# A minibinder for a DeoR family regulator

The target is a DeoR family transcriptional regulator from *Chlorobium limicola*, or possibly one domain of it.

Target sequence: MAHQPAASGTPERTAREAILAEINTSGSISTKICVQRLGIPSATAKRQIAELVTAGLLEKEGAGRSTIYRFVSPDAN

Starting binder: DKKKKLKRKIQLAFQILDIIISKDAELSERARKLKNKLEDIDDKIDKTDSSDDKALDELERQLNKLWSEILELLDEYIAEAKKKKKS

Co-folded model of the target and the binder:
């Protein structure tokens, strides 16, 4: 059975937008919330979050199954 | 209330742009231009009565167009960050 490629465009942008909106509303997100509340496939959620962390928009908090992600604070230092 | 909803989206948009400005010198100028446009829309929303649905709908349309531009910039920012990691 063929699976949809991870880089298919519009669904990726829609997932990213939903993830960012959820963090804005709730303060944090987890891959479980992406799947359960947002309906985002687990692989897509993990990829989008990893990209945002690599880019410096999100930071990881906690460990293992308790891992959550928040916006990096752009403090005026 | 629609005004509060728009202000939350504006807060998110500012957060994204401020991070890009702080972290990416190449995209900083584009991010600042978008931030200036966002500030203009934010000011117009502040001056709009919460009961003025027609005016808020128009400002929402303007915000959504700008939001699309912000997401495009975000895509470029993320792609650049990935290239630096992969070399």
């Amino acid at each position: 059975m063929a699976h949809q490629p991870a880089a298919s465009g519009t669904p990726e942008r829609t997932a990213r937008e939903a993830i960012l909106a959820e963090i804005n509303t709730s303060g944090s997100i987890s891959t479980k919330i992406c799947v359960q509340r947002l309906g985002i496939p687990s692989a897509t959620a993990k990829r989008q979050i990893a990209e945002l962390v690599t880019a410096g928009l999100l930071e990881k908090e906690g460990a293992g199954r308790s891992t959550i992600y928040r916006f990096v604070s752009p403090d005026a230092n | 209330d629609k005004k509060k909803k728009l202000k939350r989206k504006i807060q998110l948009a500012f957060q994204i742009l401020d991070i890009i400005i702080s972290k990416d010198a190449e995209l900083s100028e584009r991010a600042r231009k978008l931030k200036n446009k966002l500030e203009d829309i934010d000011d117009k929303i502040d001056k709009t009565d919460s009961s003025d649905d027609k005016a808020l709908d128009e400002l929402e349309r303007q915000l959504n167009k700008l939001w699309s531009e912000i997401l495009e910039l975000l895509d470029e920012y993320i792609a650049e960050a990935k290239k630096k990691k992969k070399s």

The target's site spans a helical stretch from R13 to T25, another from E51 to A55, the strand residue F71, and the loop residues G56, L57, V72 and P74. The 87-residue binder meets it with helices 1 and 3. All structures and outcomes here come from computation, not from measurement. Each design mutates the baseline, the best binder up to that point.

## L12Y and L71N

Binder L12 rests against target L20, A21, N24 and F71, and binder L71 against target R13 and E17. With both replaced, the modelled interface deteriorates. Y12 keeps the same partners, while N71 hydrogen-bonds to target R16 and E17. Binder W67 loses its own bond to E17, which may offset those gains.

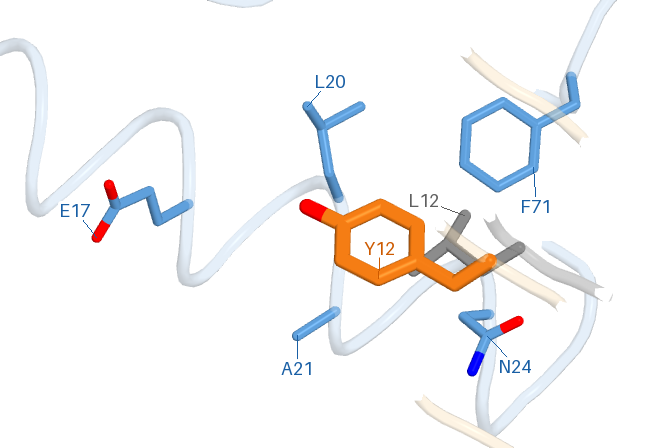
L12Y, with the old side chain gray, the new one orange, and target L20, A21, N24 and F71 blue. Only one of the repeated predictions is pictured each time, with dashes for its possible hydrogen bonds; the text follows the consensus of the predictions, so the two can differ.

## L12A, W67F and L71M

The same leucines change along with W67, which hydrogen-bonds to target E17. The modelled interface worsens. M71 preserves the leucine's contacts, but A12 reaches only target N24 and F67 has no stable partner, so lost packing is a plausible cause.

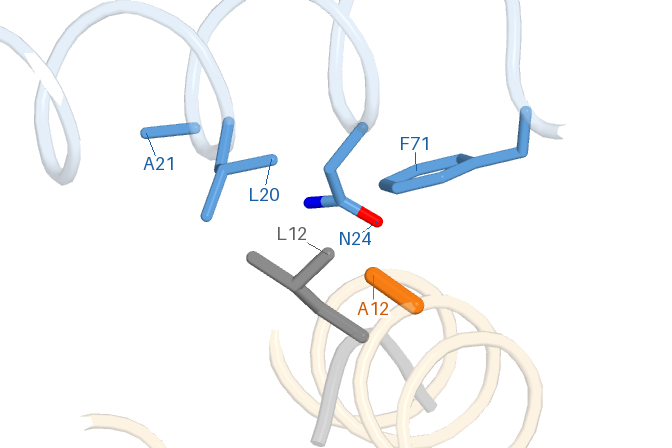
L12A beside target L20, A21, N24 and F71.

## L12I

Alone, an isomer replaces the leucine facing target L20, A21, N24 and F71. The modelled interface deteriorates. I12 misses F71, and binder R8 loses its backbone hydrogen bond to target N24. Branching nearer the backbone probably fits this surface less well.

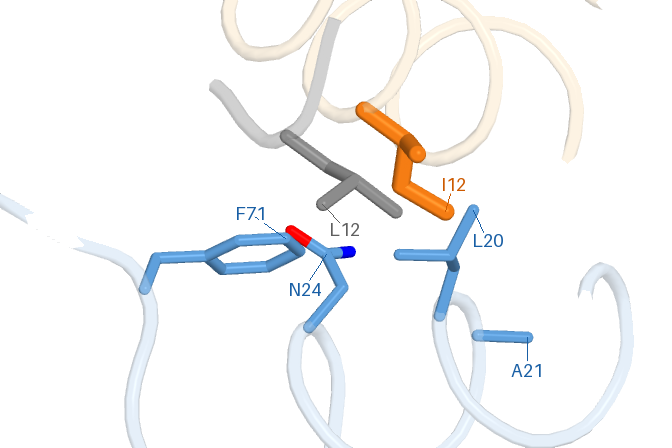
L12I beside target L20, A21, N24 and F71.

## R8M, L12A and Q15W

Binder R8 bonds to target N24, while L12 and Q15 share target F71. Mutating all three yields a poorer modelled interface. M8 keeps the backbone bond and adds target T25, and W15 covers target F71, V72 and P74. A12 again retains only target N24, a loss that may outweigh these additions.

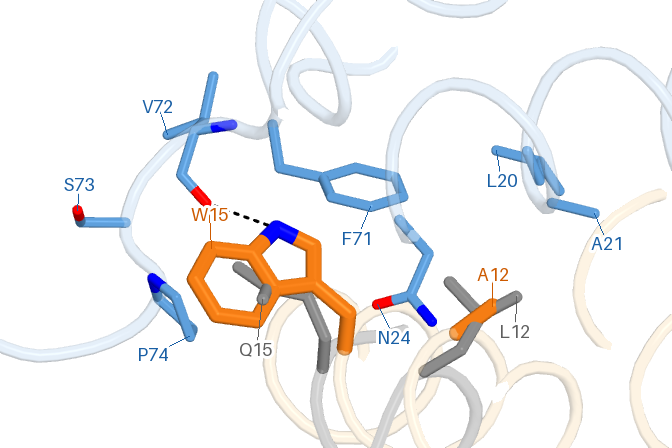
Q15W and L12A with target L20, N24, F71, V72 and P74.

## Q15I, K23Y and Y77F

Binder Q15 touches target F71, K23 grazes target G56 and V72, and Y77 hydrogen-bonds to the backbone of target A55. Here the modelled interface deteriorates. I15 and F77 preserve the packing and Y23 stays peripheral, making the missing hydroxyl at 77 a suspect, though its effect is not isolated.

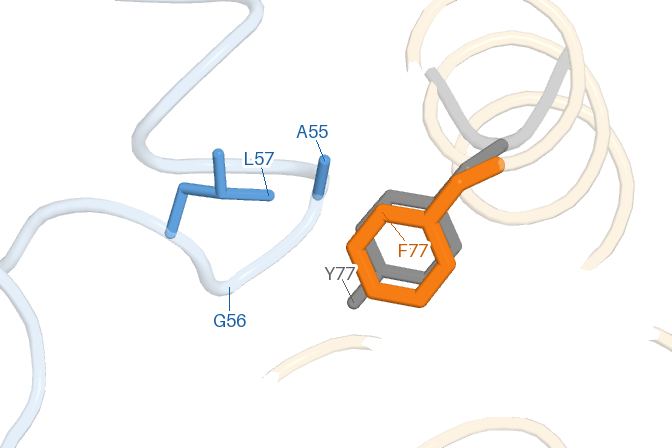
Y77F beside target A55, G56 and L57.

## D75F, Y77F and A81L

Binder D75 forms salt bridges with target R13 and R16, while Y77 and A81 meet target A55. The modelled interface deteriorates sharply. F75 leans on R16 without pairing with its charge, F77 loses its hydrogen bond and target L57, and L81 stays against A55. Binder E72 gains a bridge to target R13, apparently too little compensation.

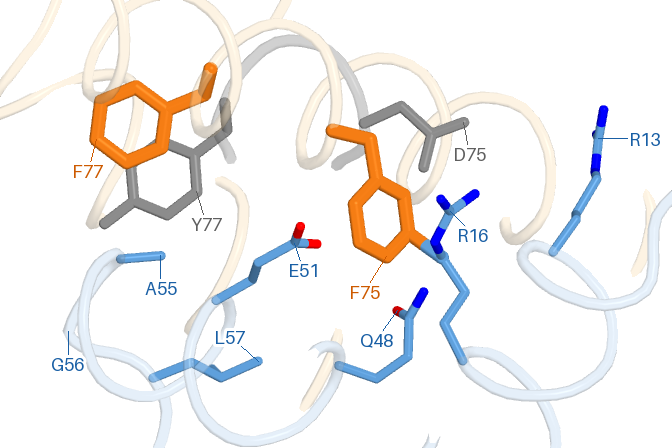
D75F and Y77F with target R13, R16, A55 and L57.

## I19F, W67N and A81E

Binder I19 contacts target L57 and P74, W67 target E17, and A81 target A55. The modelled interface is essentially unchanged, and the baseline stays. F19 lies against target G56 and L57, while N67 and E81 disengage. Either the lost contacts matter little or the new ring compensates.

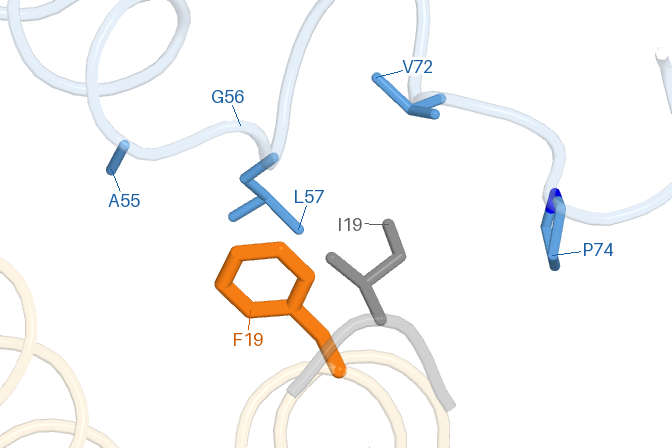
I19F beside target G56, L57 and P74.

## Q15A and W67R

These mutations replace the side chains touching target F71 and E17, respectively. A worse modelled interface results. Neither new residue holds a contact, despite arginine's potential to pair with glutamate. Since the previous design tolerates losing W67, truncating Q15 may contribute.

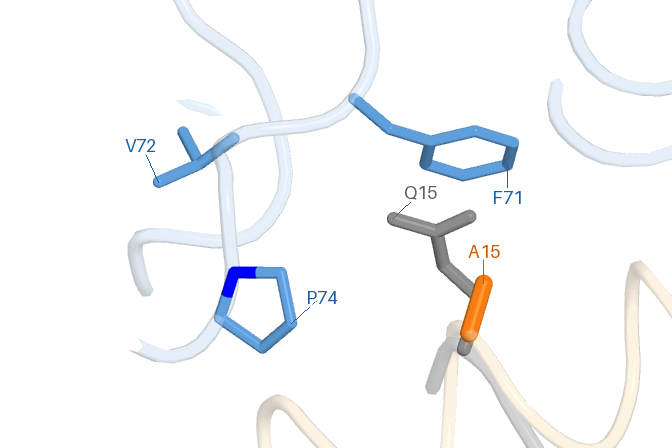
Q15A beside target F71, V72 and P74.

## I19Y and E72W

Binder I19 sits against target L57 and P74, and E72 only brushes target R13. The modelled interface deteriorates. Y19 hydrogen-bonds to the backbone of target G56 and L57 but leaves P74, and W72 remains marginal. Binder L74 also loses target L57, suggesting that the new bonds come at a cost in packing.

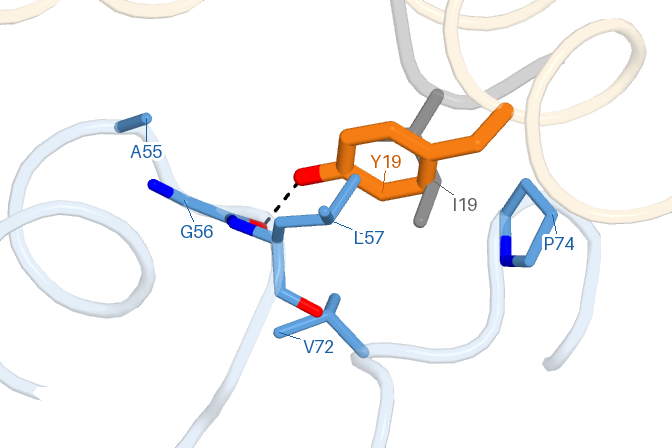
I19Y beside target G56, L57, V72 and P74.

## K23R

Binder K23 lies at the rim, skimming target G56 and V72. With arginine there, the modelled interface worsens. R23 merely skims target A55 and G56, and these contacts do not explain the result.

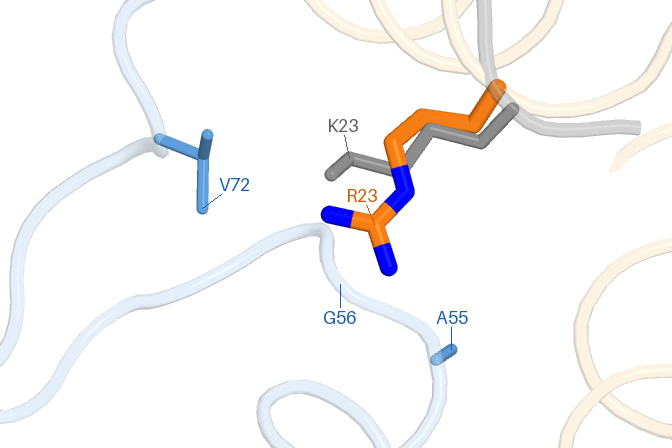
K23R near target A55, G56 and V72.

## Q15Y

Binder Q15, in helix 1, contacts only target F71. With tyrosine, the modelled interface improves, and this design becomes the baseline. Y15 nestles against target L57, F71 and V72 and hydrogen-bonds to the backbone of L57 and V72. The ring probably covers nonpolar surface while holding its hydroxyl within reach of exposed peptide groups.

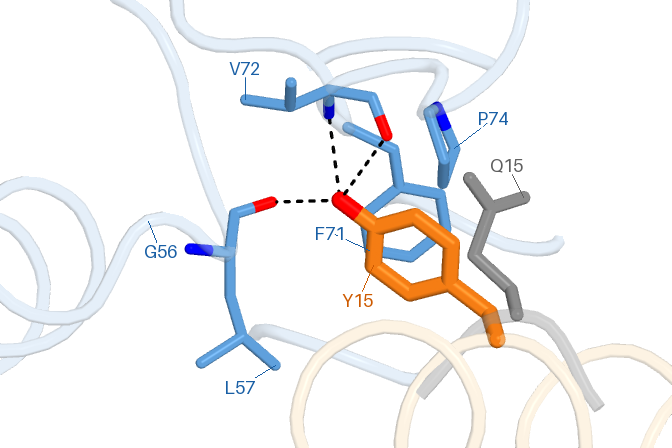
Q15Y beside target L57, F71 and V72.

## D1S and Q11S

Binder D1, at the chain's tip, has no stable partner, and Q11 in helix 1 grazes target N24. The modelled interface improves, so both serines are carried forward. Neither makes a lasting target contact, leaving the gain unexplained.

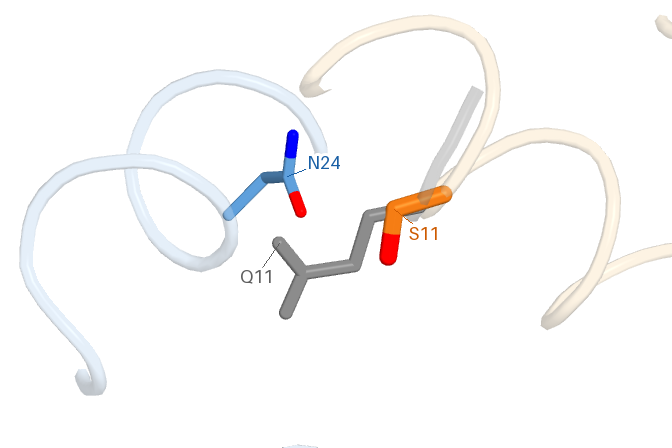
Q11S near target N24.

## W67S, A79P and A81M

In binder helix 3, W67 bonds to target E17, A79 has no partner, and A81 meets target A55. The modelled interface deteriorates. M81 keeps A55, but S67 disengages and binder L71 loses target R13. P79 makes no contact, yet may distort the helix because proline lacks a backbone amide hydrogen.

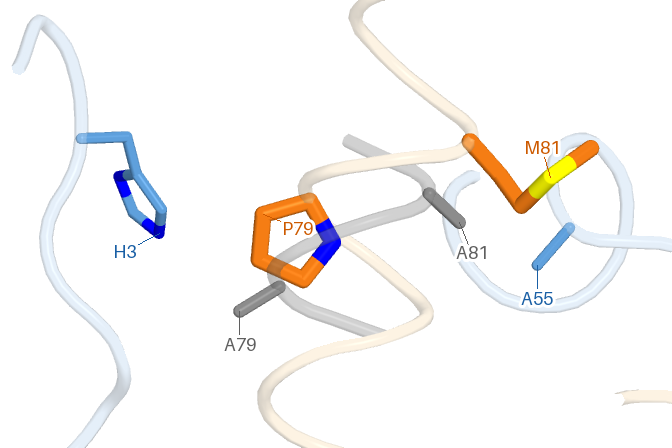
A81M and A79P with target H3 and A55.

## Y15I and K82H

Binder Y15 bonds to the backbone of target L57 and V72, and K82 forms a salt bridge with target E51. A large deterioration of the modelled interface follows. I15 touches only target F71, H82 holds no contact, and binder W67 loses target E17. The combined loss of polar interactions is the likely cause.

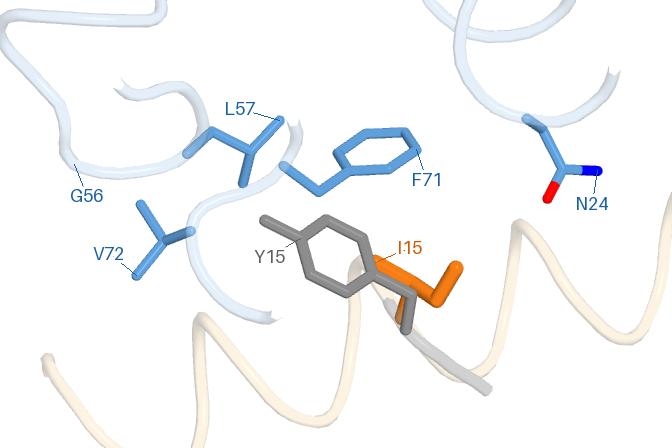
Y15I beside target L57, F71 and V72.

## S11K, E72D and K85S

Binder S11 has no partner, E72 brushes target R13, and K85 rests on target T54. The modelled interface improves, and all three mutations join the baseline. D72 forms a salt bridge with R13, while K11 and S85 only graze target N24 and T54, respectively. The shorter acid may place its charge better, although no design tests it alone.

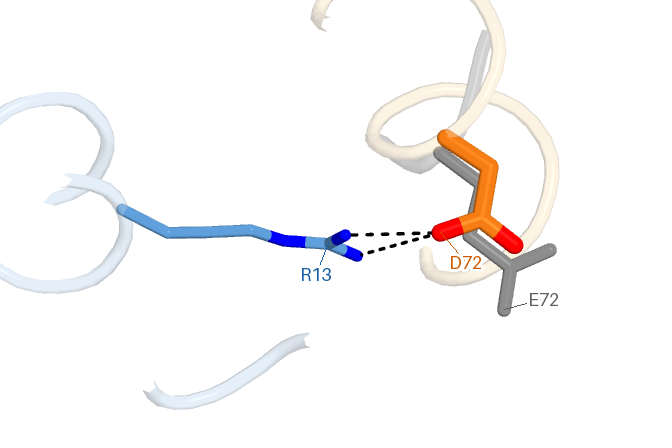
E72D beside target R13.

## S51N

Binder S51 occupies a loop away from the target. The modelled interface holds steady, and the mutation is not kept. N51 is likewise out of contact, which fits the neutral result.

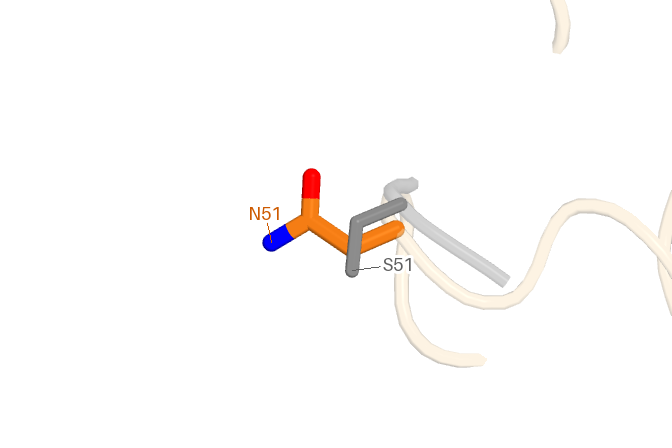
S51N, with no target residue close enough to show.

## R8D and K23R

Binder R8 makes a backbone hydrogen bond to target N24, and K23 skims target A55 and G56. Little changes in the modelled interface, and the baseline stands. R23 settles against G56, and D8 keeps the bond, presumably because it needs no particular side chain.

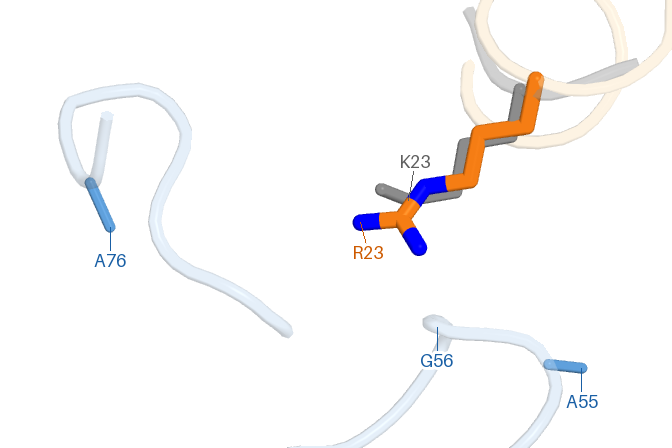
K23R near target A55, G56 and A76.

## L12M and S85T

Binder L12 now contacts target L20, N24 and F71, while S85 grazes target T54. The modelled interface deteriorates. T85 meets T54 more fully, and M12 gains target A21 but loses F71. As with isoleucine, a poorer fit at position 12 may be responsible.

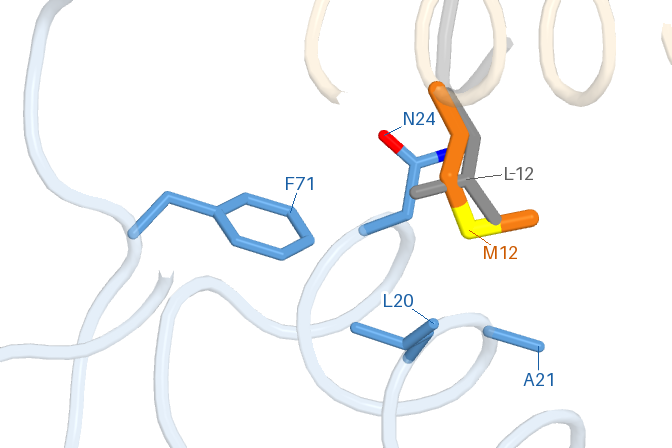
L12M beside target L20, A21, N24 and F71.

## The final design: D1S, Q11K, Q15Y, E72D and K85S

The best design carries these five mutations, and its confidently modelled interface is greatly improved over the start.

Final binder: SKKKKLKRKIKLAFYILDIIISKDAELSERARKLKNKLEDIDDKIDKTDSSDDKALDELERQLNKLWSEILDLLDEYIAEAKKKSKS

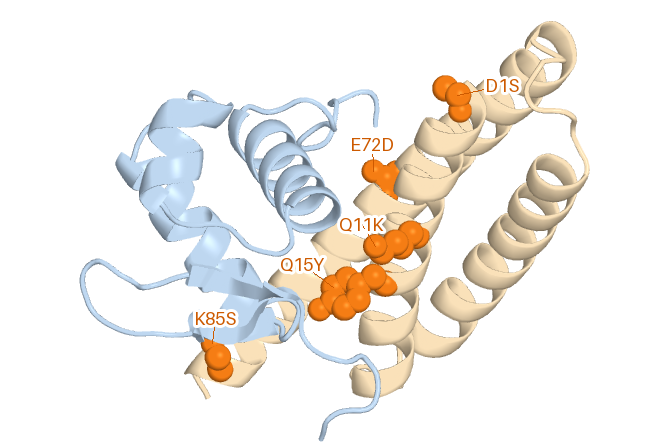
The final complex, with the target pale blue, the binder pale orange and the mutated side chains as orange spheres.

## What this target wants from a binder

On binder helix 1, the predictions favor leucine at 12, against target L20, N24 and F71, and tyrosine at 15, combining ring packing with hydrogen bonds to the target backbone. Nonpolar I19 extends this patch over target L57 and P74.

On helix 3, they favor complementary charges: aspartates at 72 and 75 facing the target's R13 and R16 pair, and lysine at 82 facing target E51. Around these, binder L71, L74 and I78 supply nonpolar packing, and Y77 bonds to the backbone of target A55. Binder W67 engages target E17, although one combination tolerates its loss.

The predictions disfavor replacing binder L12 with smaller, larger or differently shaped side chains, and proline within helix 3 is suspect. Above all, they argue against removing several polar contacts together, as happens when binder D75 and Y77, or Y15 and K82, are replaced.